Tuning a nanobody against Cys-tRNA(Pro)/Cys-tRNA(Cys) deacylase

The target is Cys-tRNA(Pro)/Cys-tRNA(Cys) deacylase from Pseudomonadota.

Target sequence: MTPATKALERAGKAYRTIEVDDYQGAARQARLAEQLGVTMDAVFKTLVARLDDVDLAIAVVPIGRDLNLKALAALAGRKKAAMAQADEAQAATGYVLGGISPLGHRRRLPVFADESLRDHAQVFVSAGRRGLELALTPDDLVACSQARLGSLAR

Starting nanobody, numbered sequentially along the chain: QVQLVESGGGLVQAGGSLRLSCAASGFTTSEIDWYWYRQAPGKEREWVAAILSDGGSTRYADSVKGRFTISRDNAKNTVYLQMNSLKPEDTAVYYCNVLEWKDGKRIGGYWGQGTQVTVSA

A model of the two together, with the target as the first chain:
């Protein structure tokens, strides 16, 4: 279905998909959590950052929180991080903005995830298309993405 | 419509045990993921335990592993949380949460009203 679901299937990991509205209005994050039937802190967004003006990395943080770029740089052993430009994020991942998954990237990219990921029985991330979410266990997400965990949300 | 009713809460001494129940009705499928959450005063709601429809896999938050056991009775549409070796920090309102699936697609998510657990020192 998507590169992300293919990666999970190749790894033999269970997952579910959920179709949701691609709503962009006020309180969109609360609406997404309501549609999923879970707390907002179980829903994670996938962001692309540039480390030391050179390398791209994936950051996974709760949808209601911001990425702490300083913390990301430190966890990655780098001096600084900035949000990647839209076109380079899409080219590197093979996804469109608003639908970037932490799995199934076109290029091999290091993945860093907020440690609160493990505070849930299941977590929700993009499946690689707008309006399509994945539900899977945190352990399977970490195993399949090779994510390193740290305190990345503020 | 789906209804969830928690019961079994109460006051208990530290080191004691309680068994919570969540009785459900109104599901249209058999593919049900069951969760227990809790919320202490002044804190965010946090996940405690889950029993999933993928063959009954169980999951636990680190803070309760080895002390709490989730189980279910499909014939009664009821999930249980056996809480042993209770500590004052387990004091919270405990909520039942359910995700209902059909053919890999979510068709509903539901919350109960909660049941109070108070663990005295």
């Amino acid at each position: 279905m998507t590169p992300a679901t293919k990666a999970l299937e190749r790894a033999g990991k269970a997952y579910r998909t959920i179709e949701v509205d691609d709503y962009q209005g006020a309180a969109r994050q609360a609406r997404l959590a309501e549609q999923l039937g879970v707390t907002m802190d179980a829903v994670f967004k996938t962001l692309v950052a540039r480390l030391d003006d050179v390398d791209l990395a994936i950051a996974v943080v709760p949808i209601g929180r911001d990425l702490n770029l300083k913390a990301l740089a430190a966890l990655a052993g780098r001096k600084k991080a900035a949000m990647a430009q839209a076109d380079e994020a899409q080219a590197a991942t093979g996804y469109v903005l608003g639908g970037i998954s932490p799995l199934g990237h076109r290029r091999r990219l290091p993945v860093f995830a907020d440690e609160s990921l493990r505070d849930h029985a299941q977590v929700f991330v993009s499946a690689g298309r707008r309006g399509l979410e994945l539900a899977l266990t945190p352990d399977d997400l970490v195993a399949c993405s090779q994510a390193r965990l740290g305190s990345l949300a503020r | 419509q789906v209804q969830l009713v928690e019961s079994g809460g109460g006051l208990v001494q530290a080191g004691g045990s309680l068994r919570l129940s969540c009785a459900a009705s109104g599901f249209t499928t058999s593919e049900i993921d069951w969760y227990w959450y809790r919320q202490a005063p002044g804190k965010e709601r946090e996940w405690v335990a889950a029993i999933l429809s993928d063959g009954g896999s169980t999951r636990y938050a680190d803070s309760v592993k080895g002390r709490f056991t989730i189980s279910r009775d499909n014939a009664k549409n009821t999930v249980y949380l056996q809480m042993n070796s209770l500590k004052p920090e387990d004091t919270a309102v405990y909520y039942c949460n359910v995700l209902e699936w059909k053919d890999g697609k979510r068709i509903g998510g539901y919350w109960g009203q909660g049941t109070q657990v108070t663990v005295s020192a």

Every structure and binding effect described here is a computational prediction, not a measurement.

What happens with Tyr35Trp and Ser53Asp in the nanobody? Tyr35, in CDR1, rests against target Ala121 and hydrogen-bonds to target Gln122, while Ser53, in CDR2, hydrogen-bonds to target Arg16. Predicted affinity decreases sharply relative to the parent, meaning the best design so far. The mutant has no reliable binding pose. Tryptophan may be too bulky here, but its effect cannot be separated from that of the new aspartate.

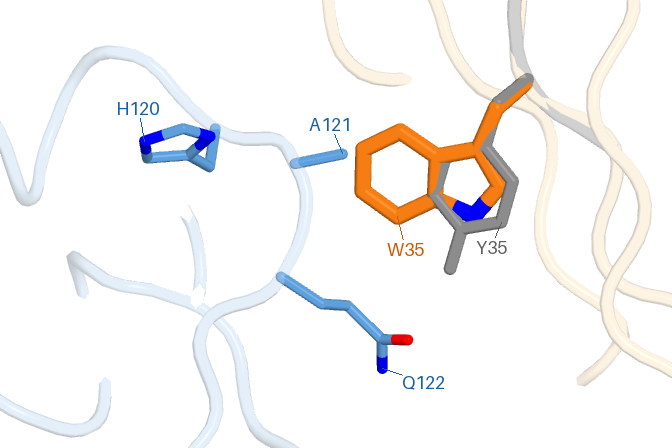
Tyr35Trp laid onto the parent's pose, with the old side chain in gray, the new one in orange, and target His120, Ala121 and Gln122 in blue. Only one of the repeated predictions is pictured each time, with dashes for its possible hydrogen bonds; the discussion ignores those that don't recur across predictions.

How about Asp54Gly and Gly55Arg, at two CDR2 positions with no steady hold on the target? The pair is predicted to be deleterious, and the mutant cannot be placed with confidence. Lost contacts do not explain this, though moving a glycine could change the shape the loop prefers.

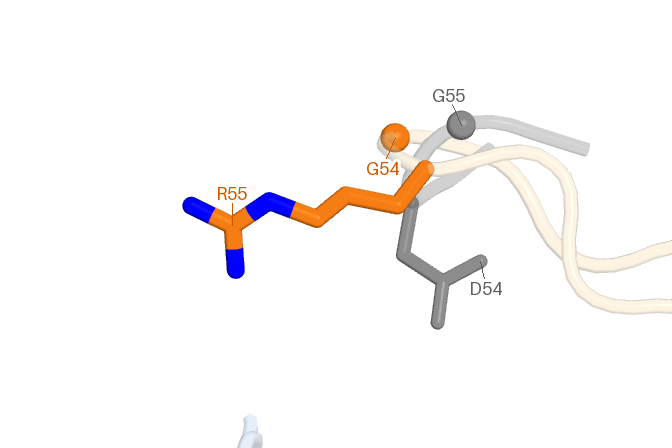
Asp54Gly and Gly55Arg, with no target residue near enough to draw.

What do Asp33Asn and Tyr35Glu do in CDR1, where Asp33 forms a salt bridge with target Arg16 and Tyr35 meets target Ala121 and Gln122? They are predicted to diminish binding greatly, and no dependable pose emerges. Asparagine lacks the charge for a salt bridge and glutamate has no ring to pack with, so either could be responsible.

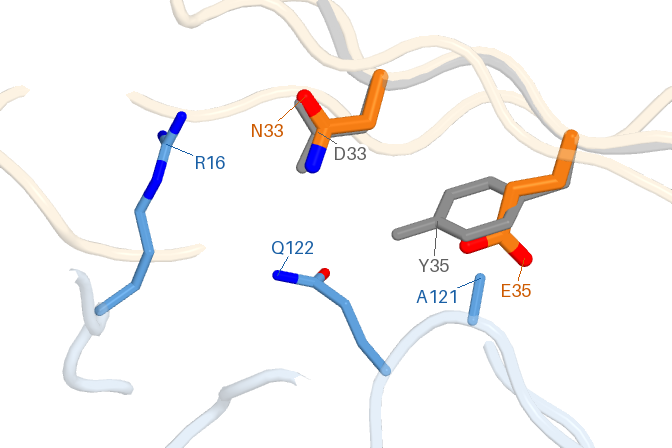
Asp33Asn and Tyr35Glu laid onto the parent's pose, beside target Arg16, Ala121 and Gln122.

What comes of Asp54Tyr with Gly109Ala? Asp54 has no stable partner, and Gly109, in CDR3, only grazes target Gly37. Predicted affinity increases greatly, and this mutant becomes the parent.

Tyr54 lies against target Ala14, Tyr15, Arg16, Gln122, Ala135 and Leu136, hydrogen-bonding to Gln122 and the Leu136 backbone. The pose also shifts. Binder Leu52 now meets target Gln122, binder Arg59 forms a salt bridge with target Asp139, and binder Gly104 makes a backbone-to-backbone hydrogen bond with target Glu19. A few contacts go, including a salt bridge from binder Glu31 to target Arg16. Ala109 still only grazes the target, so the tyrosine, with its broad ring and polar tip, is the likelier cause, although neither substitution is tested alone.

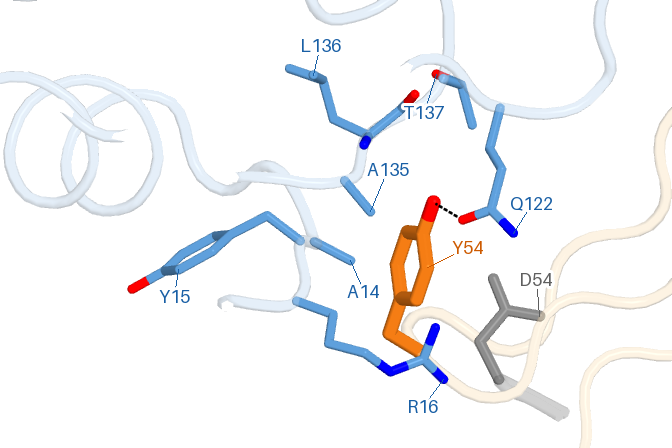
Asp54Tyr among target Ala14, Tyr15, Arg16, Gln122, Ala135 and Leu136.

How does the design respond to Tyr54Leu and Ala109Pro, which replace that well-connected ring and the alanine beside target Gly37? The combination is predicted to be strongly deleterious. Leu54 reaches only target Tyr15 and Arg16, and the backbone bond from binder Gly104 disappears. Leucine probably covers too little of the patch, and its side chain cannot hydrogen-bond. Proline may also strain CDR3.

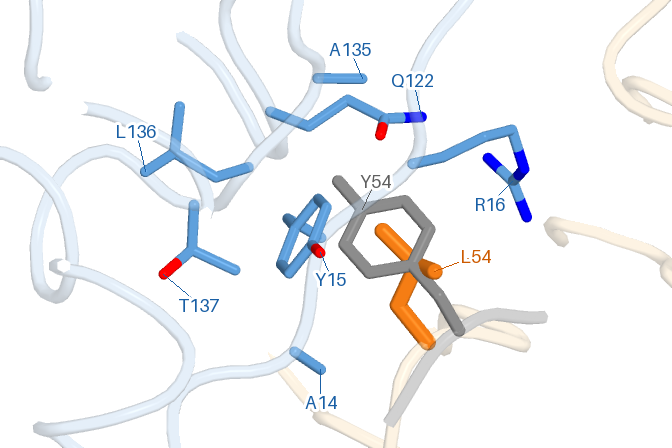
Tyr54Leu with target Ala14, Tyr15, Arg16, Gln122, Ala135 and Leu136.

What about Leu52Gly and Lys105Ser? Leu52, in CDR2, leans on target Gln122, while Lys105, in CDR3, just brushes target Ile18 and Glu19. A large decrease in predicted affinity follows, and the pose becomes uncertain. Glycine removes the leucine's packing surface and may loosen the loop carrying Tyr54, though the serine could contribute too.

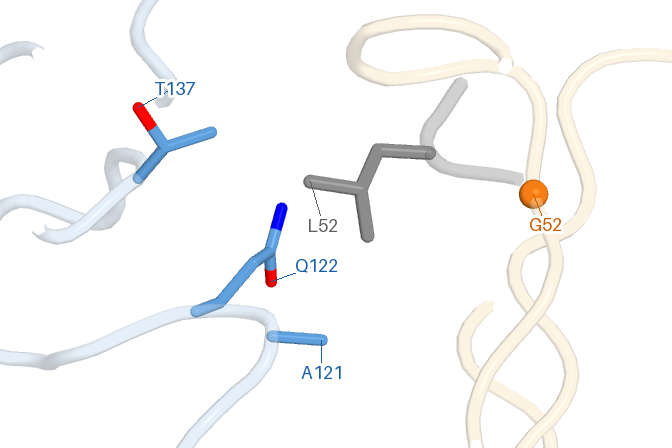
Leu52Gly near target Ala121, Gln122 and Thr137.

Does it matter if Leu52Ile and Tyr54Trp swap in close relatives of two residues that both touch target Gln122? This mutant is predicted to diminish binding severely. Ile52 packs against target Ala121 instead, and Trp54 meets target Ala14, Arg16 and Gln122 without either of the tyrosine's hydrogen bonds. Exact shape and polar groups seem to count for more here than hydrophobic bulk.

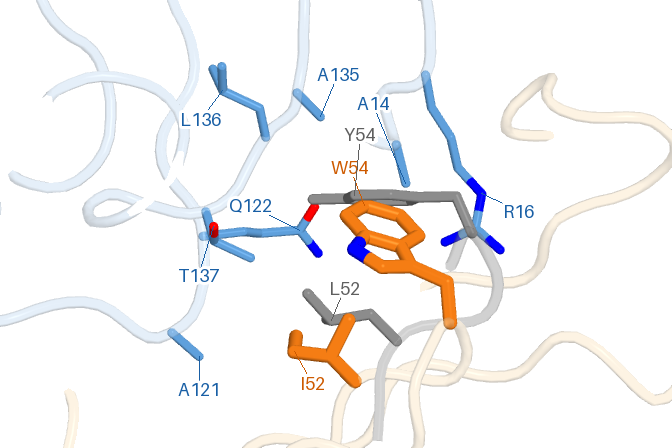
Leu52Ile and Tyr54Trp with target Ala14, Arg16, Ala121, Gln122, Ala135 and Leu136.

What is the effect of Thr29Ser and Glu31Asp, at CDR1 positions that make no lasting target contact in the parent? They are predicted to be beneficial, and both are carried forward. Ser29 still has no steady partner, but Asp31 forms a salt bridge with target Arg16, and binder Leu99 settles against target Gly37. The shorter acid may fit this pose more comfortably than glutamate, although the gain need not come from the bridge itself, or from that substitution alone.

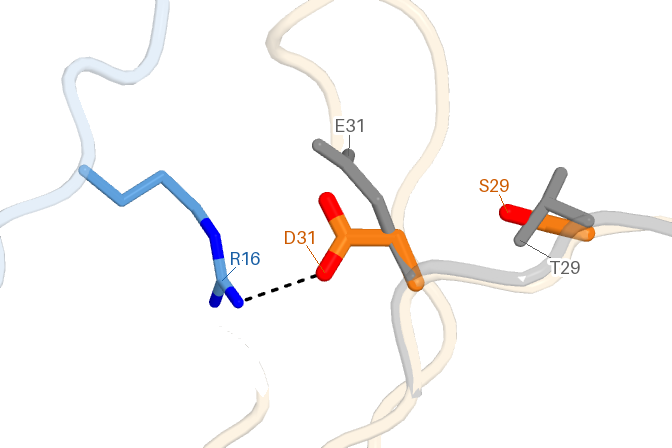
Thr29Ser and Glu31Asp, shown with target Arg16.

How does Tyr54Leu fare alongside Glu100Asn? Tyr54 spans the patch between target Ala14 and Leu136, whereas Glu100, in CDR3, has no steady contact. Predicted affinity decreases steeply. Leu54 keeps target Ala14, Tyr15 and Arg16 but gives up the rest, and binder Leu52 comes away from target Gln122. New framework contacts with target Thr39 apparently do not compensate for the missing ring and hydroxyl.

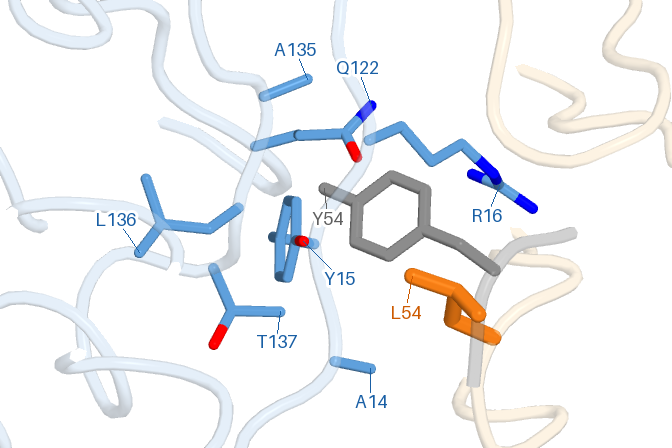
Tyr54Leu beside target Ala14, Tyr15, Arg16, Gln122, Ala135 and Leu136.

What if Leu52Asp and Tyr54Gln put polar side chains in place of the two that pack against target Gln122? The result is predicted to be highly deleterious, with no trustworthy pose. Glutamine can hydrogen-bond but offers no flat ring, and aspartate brings a charge where leucine was nonpolar, so lost packing is a plausible cause.

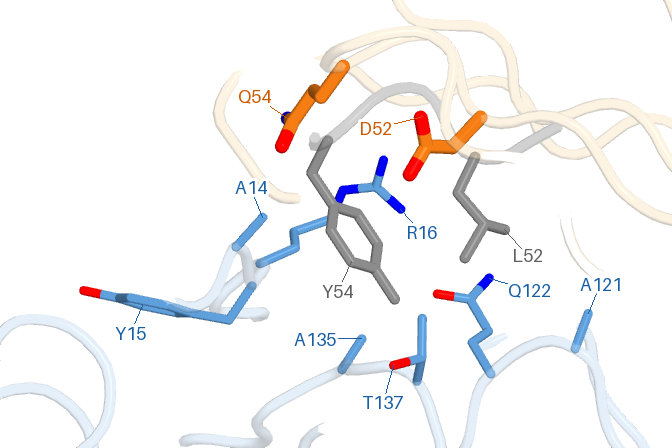
Leu52Asp and Tyr54Gln laid onto the parent's pose, near target Ala14, Tyr15, Arg16, Ala121 and Gln122.

What follows from Asp31Tyr and Tyr35Phe? Asp31 pairs with target Arg16, and Tyr35 touches target Ala121 while hydrogen-bonding to target Gln122. The change is predicted to be roughly neutral, so the parent stays. Tyr31 only skims the arginine, and Phe35 keeps the packing without the hydrogen bond. Unless opposing effects cancel, both the salt bridge at position 31 and the hydroxyl at position 35 look dispensable.

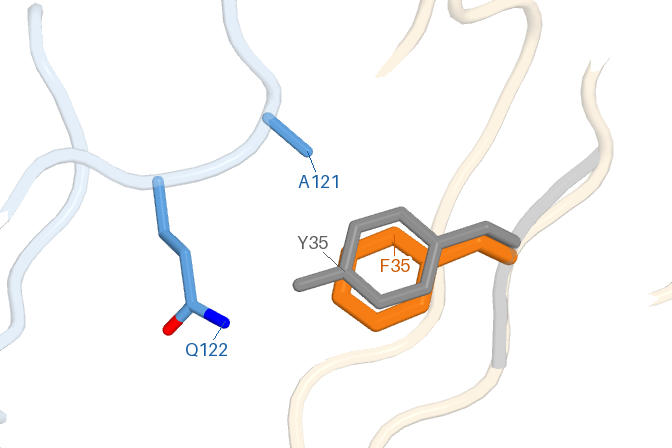
Tyr35Phe next to target Ala121 and Gln122.

Where do Asp33Ser and Tyr54Asn lead? In this parent Asp33 has a salt bridge to target Arg16 and a hydrogen bond to target Gln122, and Tyr54 touches both of those residues too. Predicted affinity decreases by a wide margin, and the mutant finds no convincing pose. The replacements probably cannot stand in for a negative charge and an aromatic ring, though their shares of the loss are unknown.

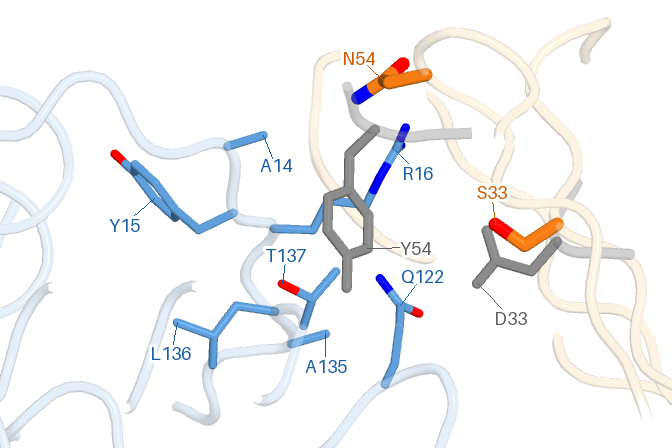
Asp33Ser and Tyr54Asn with target Ala14, Tyr15, Arg16, Gln122, Ala135 and Leu136.

What happens when Tyr54Leu is combined with Arg106Phe? Tyr54 occupies its patch around target Gln122, while Arg106, in CDR3, lies along target Leu36 and Gly37 and hydrogen-bonds to the backbone of target Glu34. Together they are predicted to diminish binding substantially. Phe106 packs against target Ile18, Gln35 and Leu36 but makes no hydrogen bond, and Leu54 again holds only target Ala14, Tyr15 and Arg16. The leucine could account for the loss by itself, leaving the phenylalanine's role unclear.

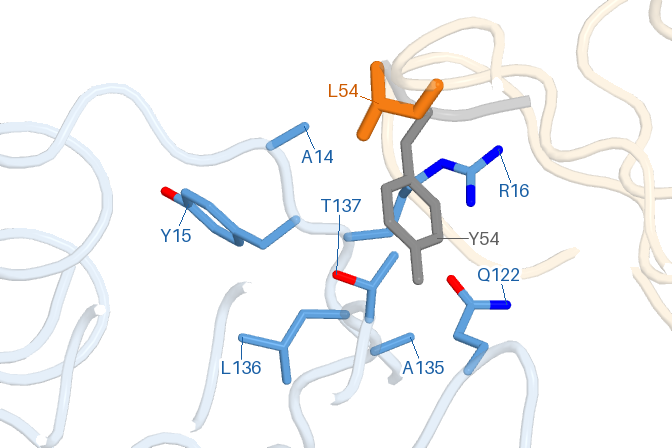
Tyr54Leu in the Arg106Phe mutant, with target Ala14, Tyr15, Arg16, Gln122 and Leu136.

And Tyr54Leu with Arg106Leu, replacing the same two residues beside target Gln122 and Leu36? This pair is also predicted to be strongly deleterious. Leu106 touches target Ile18 and Leu36, Leu54 has the same reduced footprint, and binder Glu44 ends up near the like-charged target Asp41. Similar losses with different partner substitutions point to Tyr54Leu as a common cause.

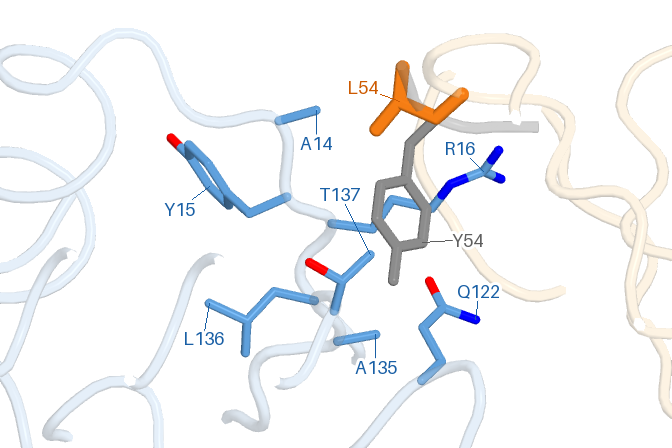
Tyr54Leu in the Arg106Leu mutant, with target Ala14, Tyr15, Arg16, Gln122 and Leu136.

What do Ile32Val and Ser53Asn bring? Ile32, in CDR1, has no regular target contact, and Ser53 hydrogen-bonds to target Arg16. The substitutions are predicted to boost binding, and the mutant becomes the parent. Val32 makes no steady contact either, and Asn53 only brushes the arginine, so the contacts do not explain the gain. A subtle change in how the loops sit is one possibility.

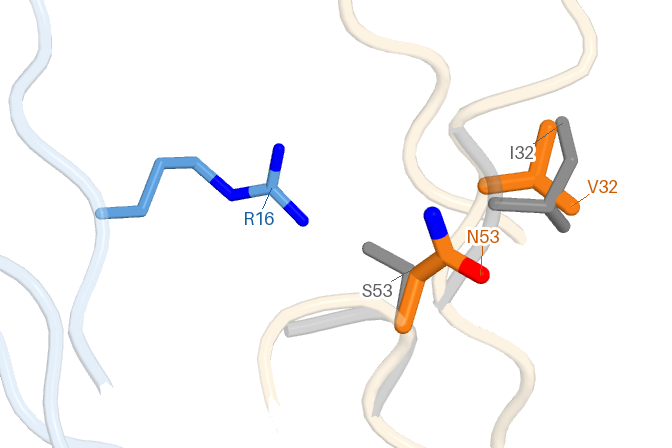
Ile32Val and Ser53Asn, shown with target Arg16.

How do Leu52Ile and Arg106Met turn out? Leu52 rests on target Gln122, and Arg106 lies against target Leu36 and Gly37, now hydrogen-bonding to the backbones of target Glu34 and Gln35. Predicted affinity decreases sharply. Ile52 scarcely reaches target Ala121 and Gln122, while Met106 meets target Ile18 and Leu36 without hydrogen bonds. Binder Gly104 loses its backbone bond, and binder Glu44 approaches target Asp41. Arginine may suit the exposed carbonyls at the end of this target helix, but isoleucine's different branching could matter as much.

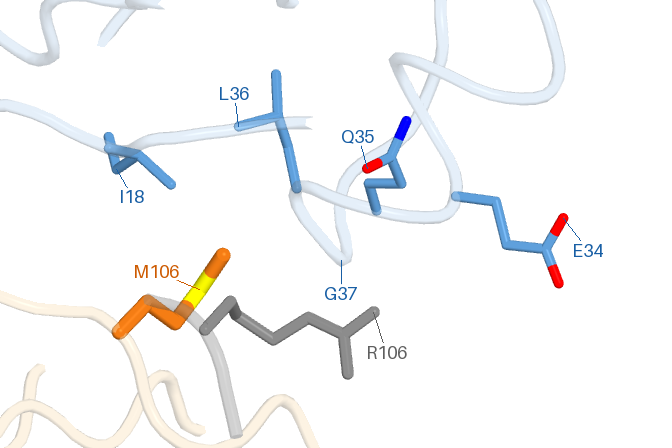
Arg106Met among target Ile18, Glu34, Gln35, Leu36 and Gly37.

The best design overall carries Thr29Ser, Glu31Asp, Ile32Val, Ser53Asn, Asp54Tyr and Gly109Ala, and its predicted affinity is far above that of the starting nanobody.

Final sequence: QVQLVESGGGLVQAGGSLRLSCAASGFTSSDVDWYWYRQAPGKEREWVAAILNYGGSTRYADSVKGRFTISRDNAKNTVYLQMNSLKPEDTAVYYCNVLEWKDGKRIGAYWGQGTQVTVSA

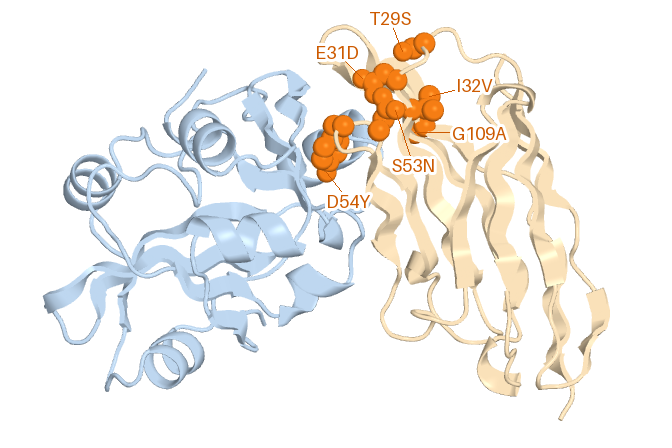
The whole final complex, with the target in pale blue, the binder in pale orange and the side chains that differ from the start as orange spheres.

The predictions favor a binder built around target Arg16 and Gln122. The clearest preference is for tyrosine at binder position 54, which in the final design covers target Ala14, Tyr15, Arg16, Ala135 and Leu136 and hydrogen-bonds to target Gln122. Around it they favor leucine at 52 for packing, aspartate at 33 to engage both the arginine and the glutamine, and a six-membered aromatic ring at 35. Aspartate at 31 fits but appears optional.

Farther out, the modelled interface uses binder Trp47 against target Asp119 to Ala121, and binder Arg59 opposite target Asp139. In CDR3, Leu99 sits on target Gly37, Trp101 covers target Arg16 and Ile18, and the Gly104 backbone bonds to target Glu19. None of these is varied, so their importance is inferred from structure alone. At binder position 106 the predictions lean toward arginine, which can hydrogen-bond to the end of the target helix.

They disfavor mutants that replace Tyr54, even with tryptophan or leucine, as well as those that alter Leu52, neutralize Asp33, put tryptophan or glutamate at 35, or make 106 hydrophobic. Because every mutant carries two substitutions, these preferences are firmest where a pattern recurs with different partners, as it does at positions 52 and 54.